# Nanobody mutations at the surface of a BON domain-containing protein

This site on a BON domain-containing protein from Desulfocurvibacter africanus posed a problem of mixed chemistry. Acidic and basic side chains lay among aromatic and aliphatic ones, so a nanobody had to cover nonpolar surface while accommodating charges of both signs. All structures and binding outcomes here were computed, with no experimental measurements behind them.

Target sequence: MNDEVKKLAAIIEHMTSMARKHAASHCELGWWVVLCGGALEPDDFDQRERMRERLVELVRELGIPLQEHVWVWDELNQAQLVVGRFPSYEQAMDKAELLSERIKNVCDGVAVRVMQELEEGRG

Starting nanobody: EVQLVESGGGLVQAGESLRLSCAASGSTSGIAMMGWYRQPPGKQREGVAAIYSFSGRYYAESVKGRFAISKANAKNTVYLQMNSLRPEDTAVYYCKVLRGYYFYWGQGTQVTVSS

This is the structural model for those sequences.
């Protein structure tokens, strides 16, 4: 096998490996449907807990099935509760639209959004 | 159904440390929150510290810098490290867990800090 064929084969192998790593990373994360509730006071532990408890009570009262009970990082000082996980963005958006319609007729100040699942890590 | 058992309470002098433990048993998959509350003598129960999935750790202002909440490798146990204890930290300490739609409480462990 001459040098040109070996060189081409090495390039193809490198590009294939990079594509596999990229694809594997994307396939491992799903999409979350998130309820966004009331404001959280930065320095009032009990108020923050009351707002989160209100979201859990709302989910129970509305009969929203919960397989994922994950609180999202609240850097914006807003209660955020994951209420569903889906393999695709489209499935998550379909669910979010249904929940938005149910919630707007029952409760003010709670919004529904879709986000990509956060990877649990050292961060 | 989750059962919670607190331990590690006792009598200490001001300035000393204690470490509380709360072991969860029963149906423990899907725990979204673990935390500590306390009820001082003659007062209402108040929040002390909590751990949430991606929200990190939260503390009441009165214990920030002195108390630390943590979880063991087995996700069924939460700890409260209490340093620089003061007489006003005297209370029954309760573990609280959120699983599914419901909150579960432990039976409590007494912490008494003498001056």
């Amino acid at each position: 096998m001459n040098d040109e064929v070996k060189k081409l084969a090495a390039i193809i192998e490198h590009m294939t490996s990079m594509a596999r790593k990229h694809a594997a990373s994307h396939c491992e994360l799903g999409w979350w449907v998130v309820l966004c509730g009331g404001a959280l006071e930065p320095d009032d532990f009990d108020q923050r807990e009351r707002m989160r408890e209100r979201l859990v009570e709302l989910v129970r009262e509305l009969g929203i099935p919960l397989q994922e009970h994950v609180w999202v990082w609240d850097e914006l000082n807003q209660a955020q509760l994951v209420v569903g996980r889906f393999p695709s963005y489209e499935q998550a958006m379909d669910k979010a639209e249904l929940l938005s319609e149910r919630i707007k007729n029952v409760c003010d100040g709670v919004a529904v959004r879709v986000m990509q699942e956060l990877e649990e890590g050292r961060g | 159904e989750v059962q919670l058992v607190e331990s590690g309470g006792g009598l200490v002098q001001a300035g000393e440390s204690l470490r509380l433990s709360c072991a969860a048993s029963g149906s423990t998959s899907g725990i979204a929150m673990m935390g500590w509350y306390r009820q001082p003598p003659g007062k209402q129960r108040e929040g002390v510290a909590a751990i949430y999935s991606f929200s990190g750790r939260y503390y009441a202002e009165s214990v920030k810098g002195r108390f630390a909440i943590s979880k063991a490798n087995a996700k069924n146990t939460v700890y409260l490290q209490m340093n620089s204890l003061r007489p006003e930290d005297t209370a029954v300490y309760y573990c609280k867990v959120l699983r599914g739609y419901y909150f579960y409480w432990g039976q409590g462990t007494q912490v008494t800090v003498s001056s």

Residues are numbered sequentially along each chain, not by an antibody convention. Each mutant was compared with the parent sequence, the best nanobody up to that point, and its mutations were carried forward only where stated.

## 1. F103→L

In the binder's CDR3, F103 rested against target E53. Predicted affinity for the leucine variant stayed about the same. L103 still touched E53, suggesting that this contact did not require an aromatic ring.

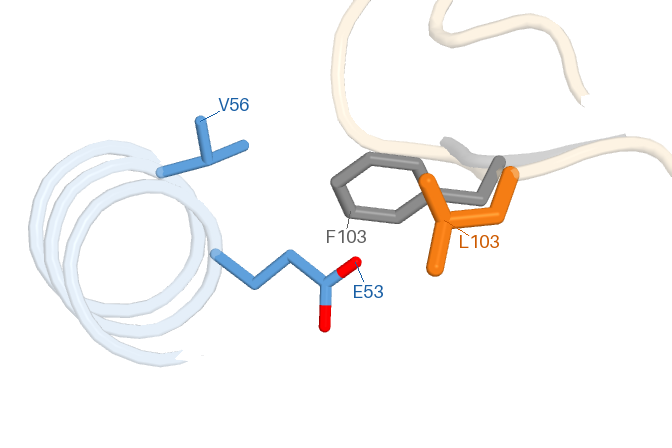
F103→L beside target E53 and V56, with the old side chain gray, the new one orange and target residues blue. Only one of the repeated predictions is pictured each time, with dashes for its possible hydrogen bonds; the text follows the consensus of the predictions, so the two can differ.

## 2. A32→Q, Y52→S and K96→R

A32 in CDR1 touched target H69, and K96 in CDR3 formed a salt bridge with target E53. Y52 in CDR2 hydrogen-bonded to target E49 and lay against R52 and W71. Checked in silico, the combination looked like a large downgrade. No reliable binding geometry emerged, and the loss could not be assigned to any one mutation.

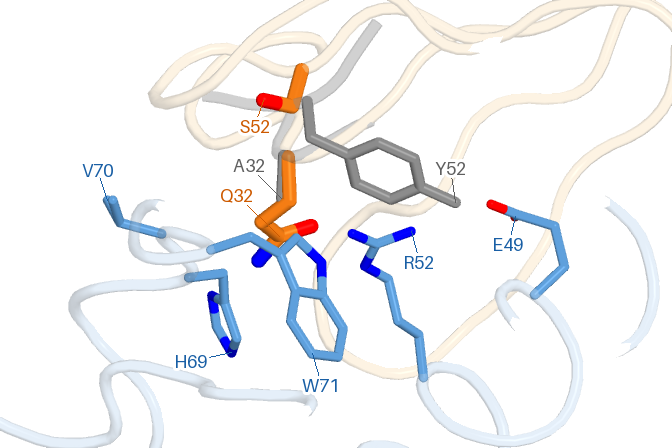
Y52→S and A32→Q laid onto the parent's pose, near target E49, R52, H69 and W71.

## 3. Y58→S

Y58 in CDR2 contacted target F45 and hydrogen-bonded to target R48 and D74. Our model estimated that serine left binding essentially unchanged. S58 kept only the F45 contact, while binder Y52 gained one with target W73. The tyrosine's hydrogen bonds were apparently dispensable or compensated.

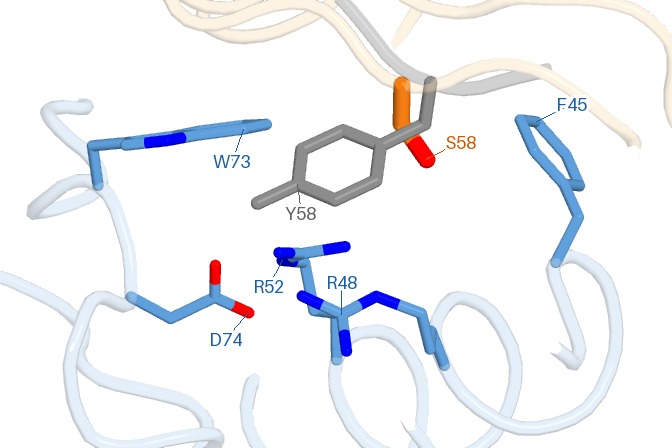
Y58→S with target F45, R48, R52, W73 and D74.

## 4. M33→K, Y52→E and Y58→N

M33 in CDR1 only grazed target E49, whereas Y52 engaged target E49, R52 and W71, and Y58 engaged target F45, R48 and D74. Predicted affinity fell sharply, and the mutant could not be placed with confidence. Glutamate near target E49 may have been repelled, although that mutation was not tested alone.

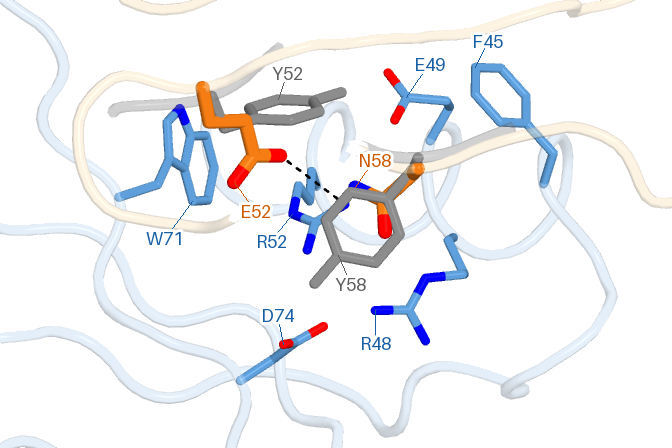
Y58→N and Y52→E among target F45, R48, E49, R52 and W71.

## 5. Y52→W

The tyrosine sat against target E49, R52 and W71, with a hydrogen bond to E49. In silico, the exchange looked neutral. W52 preserved these interactions, probably because indole also offers a flat face and a hydrogen-bond donor. Neighbouring contacts shifted without net benefit.

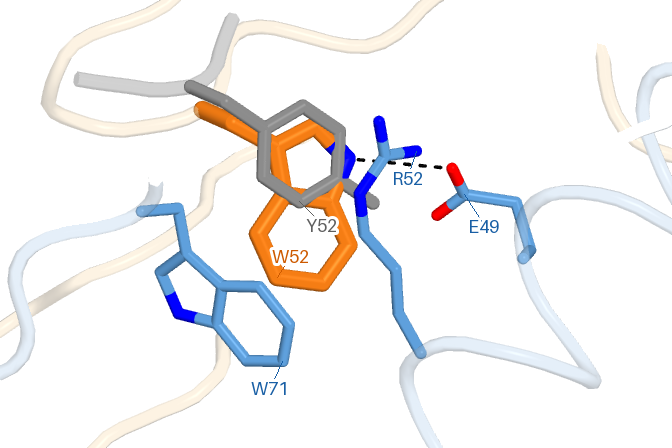
Y52→W beside target E49, R52 and W71.

## 6. A32→S

The alanine's methyl group touched target H69. Our model estimated that serine boosted binding, and A32→S entered the parent sequence. S32 kept the H69 contact and added a hydrogen bond to target W71. The likely advantage was a polar interaction gained with very little extra bulk.

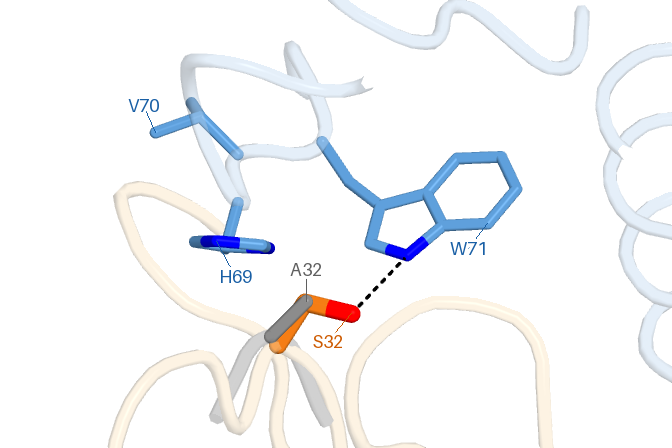
A32→S beside target H69, V70 and W71.

## 7. Y58→D

In the new parent sequence, Y58 lay against target P42, F45 and R48 and hydrogen-bonded to the backbone of P42 and D44. Predicted affinity for the aspartate variant went up, and the mutation was retained.

D58 formed salt bridges with target R48 and R52 and touched F45 and W73. Nearby, the backbone of binder Y59 gained a hydrogen bond to target R48. Since serine had earlier brought no gain, charge pairing was a likelier explanation than smaller size, and it apparently outweighed the proximity of acidic target E49.

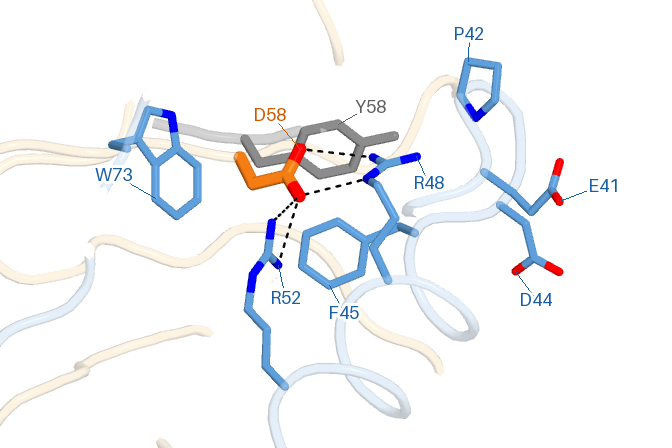
Y58→D among target P42, D44, F45, R48, R52 and W73.

## 8. S32→L, Y52→Q and S53→I

Binder S32 and S53 both hydrogen-bonded to target W71, the latter to its backbone. Y52 bonded to target E49 and covered R52, W71 and W73. Checked computationally, this mutant looked like a weaker binder. The new side chains made only glancing contacts, around target R52, V70, V72 and W73. Lost hydrogen bonds and looser packing plausibly contributed, but their effects were not separated.

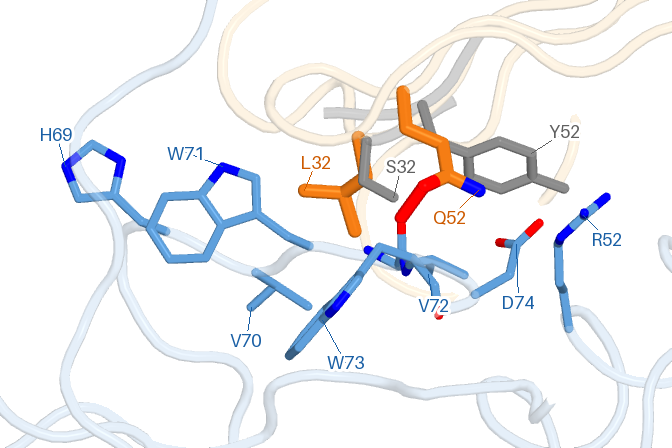
Y52→Q and S32→L near target R52, H69, V70, W71 and W73.

## 9. L98→W

L98 in CDR3 made nonpolar contact with target V56 and W71. Our model estimated that tryptophan diminished binding. W98 kept those partners and also reached target R52 and E53, but binder Y101 lost its backbone hydrogen bond to target R60, and binder A60 left target F45. The larger ring may have displaced other parts of the interface.

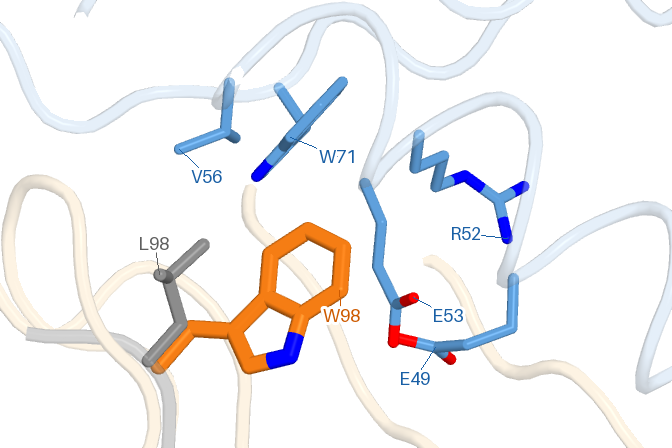
L98→W with target R52, E53, V56 and W71.

## 10. Y52→F, F54→I and R57→K

Within CDR2, Y52 hydrogen-bonded to target E49, F54 spread across target W32, V70, L118, E120 and G121, and R57 brushed target W73. Predicted affinity went down. F52 kept its packing but lacked the hydroxyl for the E49 bond, I54 reached only V70 and E120, and K57 had no persistent partner. These losses may have added up, though none was isolated here.

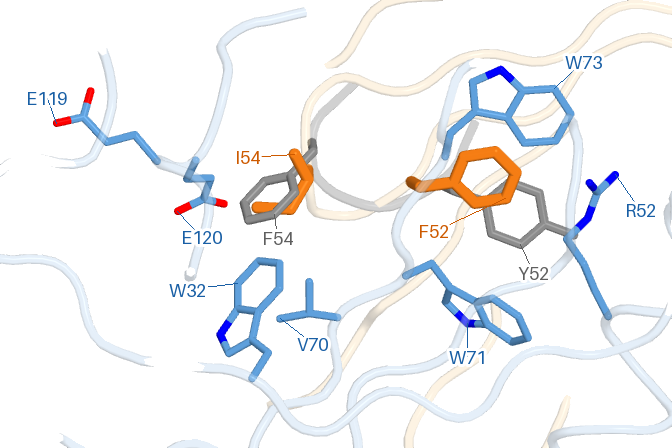
F54→I and Y52→F with target W32, R52, V70, W71, W73 and E120.

## 11. Y52→V

Y52 combined its bond to target E49 with packing against target R52, W71 and W73. In silico, valine looked about as good. V52 lost the bond but kept the packing, and binder M33, S53 and D58 gained contacts with target R52, W71 and R48, respectively. The hydrogen bond therefore seemed nonessential in this setting.

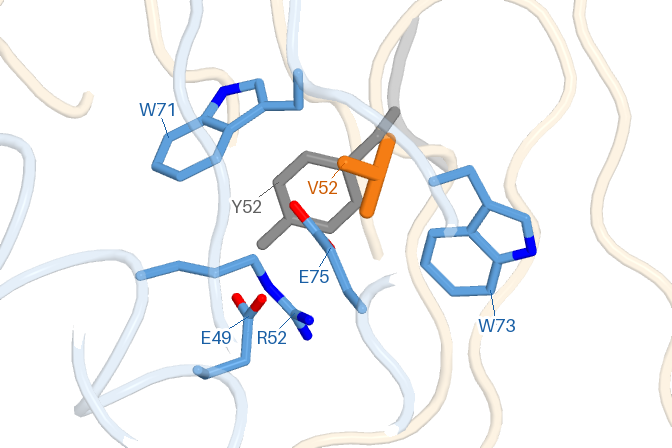
Y52→V beside target E49, R52, W71 and W73.

## 12. G100→S, Y101→T and F103→Y

In CDR3, G100 skimmed target V56, L66 and H69, and F103 touched target E53. Y101 lay against target V59, R60 and L66, with hydrogen bonds to R60 and the I64 backbone. Our model estimated that the combination strengthened binding, and all three mutations joined the parent sequence.

S100 remained marginal. T101 lost the I64 bond but still touched V59 and L66 and bonded to R60 through its own backbone, while Y103 covered target V56 as well as E53. That added packing may have helped, but the contacts did not clearly explain the gain.

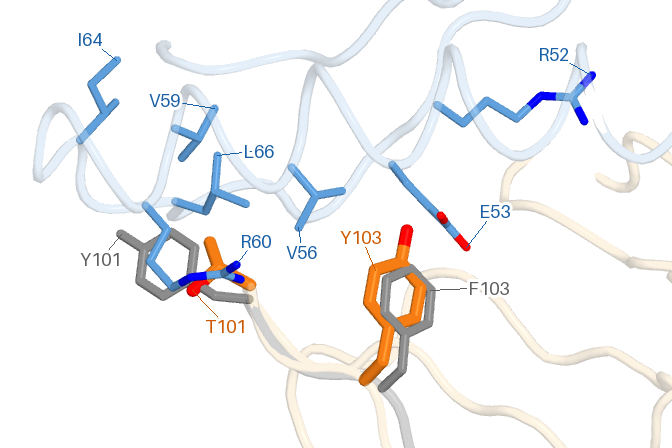
Y101→T and F103→Y with target E53, V56, V59, R60, I64 and L66.

## 13. F54→A

The phenyl ring contacted target W32, V70, L118 and the stretch from E120 to R122. Predicted affinity for the alanine variant was about the same, although A54 merely grazed target E120 and G123. Much of the lost contact involved the target's terminal loop, which may have been too mobile to contribute much.

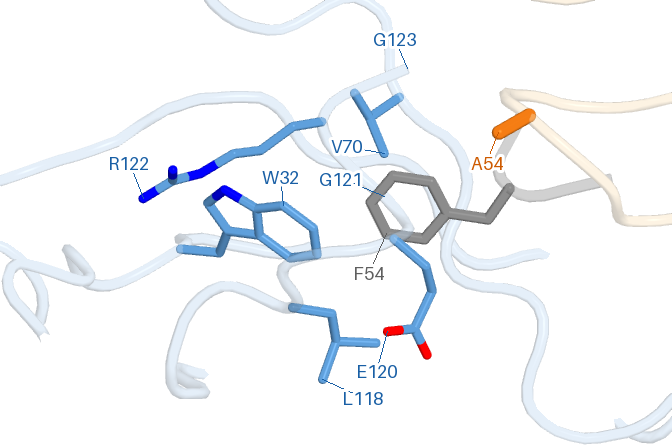
F54→A near target W32, V70, L118 and E120 through G123.

## 14. S53→G

Binder S53 hydrogen-bonded to the backbone of target W71. Checked in silico, removing its side chain made little difference. G53 kept only a faint contact with W71. The serine's bond may have been worth little more than the bonds to water that it replaced.

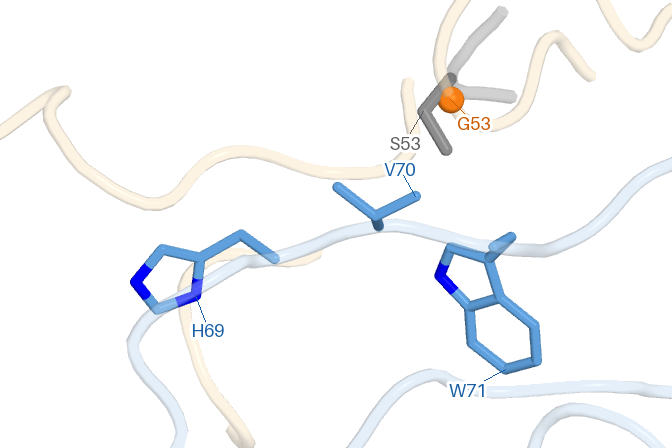
S53→G beside target H69, V70 and W71.

## 15. Y102→V

Y102 in CDR3 leaned on target R60. Our model estimated that valine did not appreciably change binding. V102 made no lasting contact with the target, suggesting that the ring's interaction with R60 was peripheral.

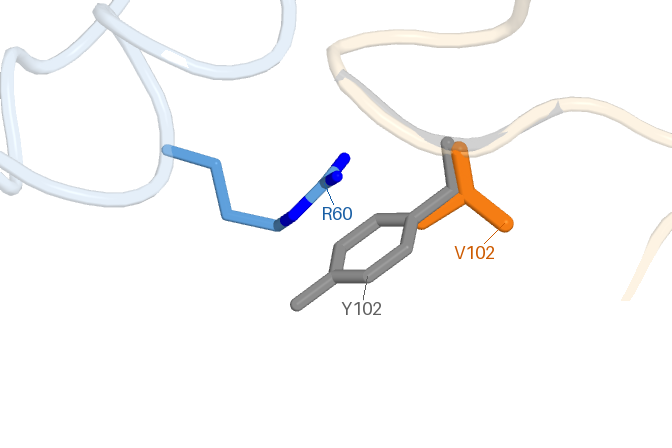
Y102→V beside target R60.

## 16. Y52→I

Y52 still bonded to target E49 and covered target R52, W71 and W73. Predicted affinity for the isoleucine variant dropped steeply. I52 kept the packing partners without the E49 bond. In addition, target W71 lost its hydrogen bond with binder S32 and its contact with binder L98.

Valine had been tolerated without the E49 bond, so disruption around W71 was the likelier cause. However, valine was tested in an earlier parent sequence, and the contacts did not fully explain so large a difference between similar side chains.

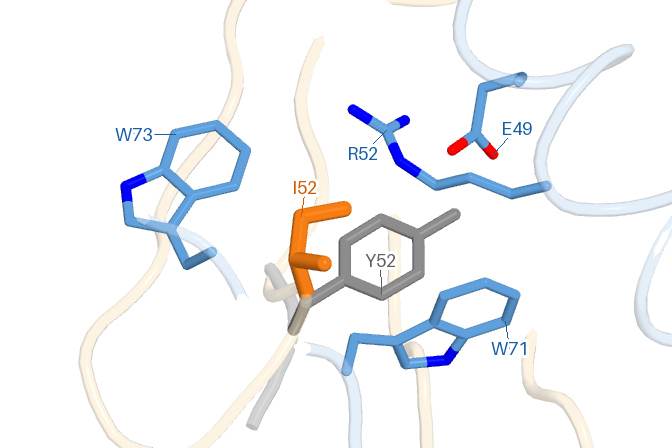
Y52→I with target E49, R52, W71 and W73.

## 17. A50→I, D58→Q and S100→H

A50 in CDR2 lightly touched target F45 and E49, D58 paired with target R48 and R52, and S100 skimmed target L66 and H69. In silico, the mutant looked like a downgrade. I50 packed against F45 and E49, and H100 hydrogen-bonded to H69, but Q58 traded the salt bridges for a hydrogen bond and packing with R48. Binder Y37 and Y59 also lost their bonds to target E49 and R48. Loss of charge pairing was a plausible cause, given the earlier Y58→D result, though crowding by I50 remained possible.

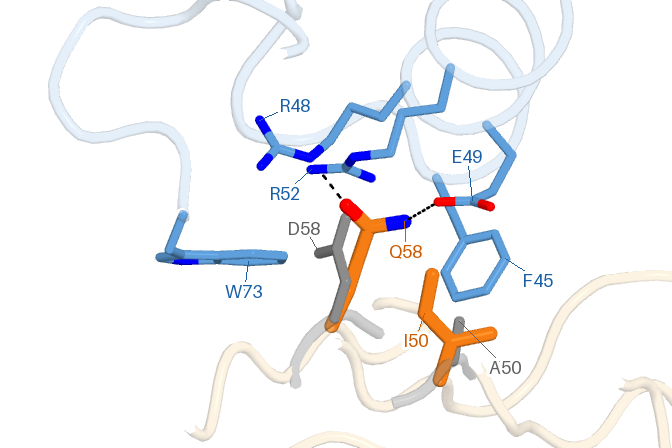
D58→Q and A50→I among target F45, R48, E49, R52 and W73.

## The resulting design and the target's preferences

The best design was mutant 12, which carried A32→S, Y58→D, G100→S, Y101→T and F103→Y. Its predicted binding was far better than that of the starting nanobody, and its interface was modelled with confidence.

Final sequence: EVQLVESGGGLVQAGESLRLSCAASGSTSGISMMGWYRQPPGKQREGVAAIYSFSGRDYAESVKGRFAISKANAKNTVYLQMNSLRPEDTAVYYCKVLRSTYYYWGQGTQVTVSS

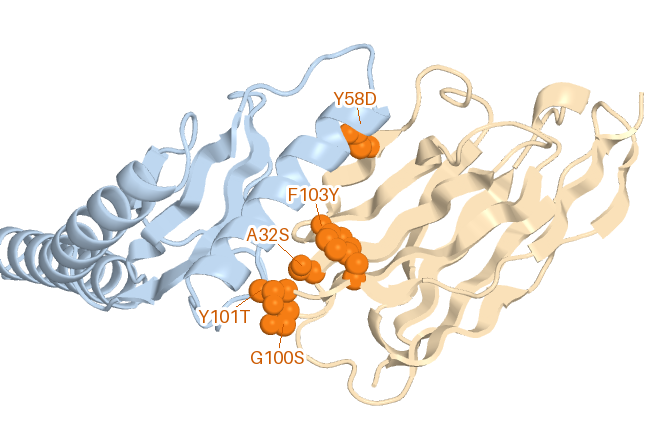
The final complex, with the target pale blue, the binder pale orange and side chains that differ from the start shown as orange spheres.

The predictions favored a small hydrogen-bonding side chain at binder position 32, beside target H69 and W71, and aspartate at 58, facing target R48 and R52. At binder position 52, tyrosine was a dependable cover for target R52, W71 and W73. Tryptophan and valine were tolerated there in the backgrounds tested, but isoleucine was strongly disfavored. In CDR3, the predictions preferred leucine to tryptophan at 98, against target V56 and W71, and favored S100, T101 and Y103 as a set. Binder K96 kept its salt bridge to target E53, although its contribution was never isolated.

Binder positions 53, 54 and 102 each accepted a smaller residue, so a visible contact was not necessarily a valuable one. The predictions argued against extra bulk at 98, against replacing Y52 together with other interface residues and, more tentatively, against neutralizing D58 or disturbing the contacts of binder S32 and L98 with target W71.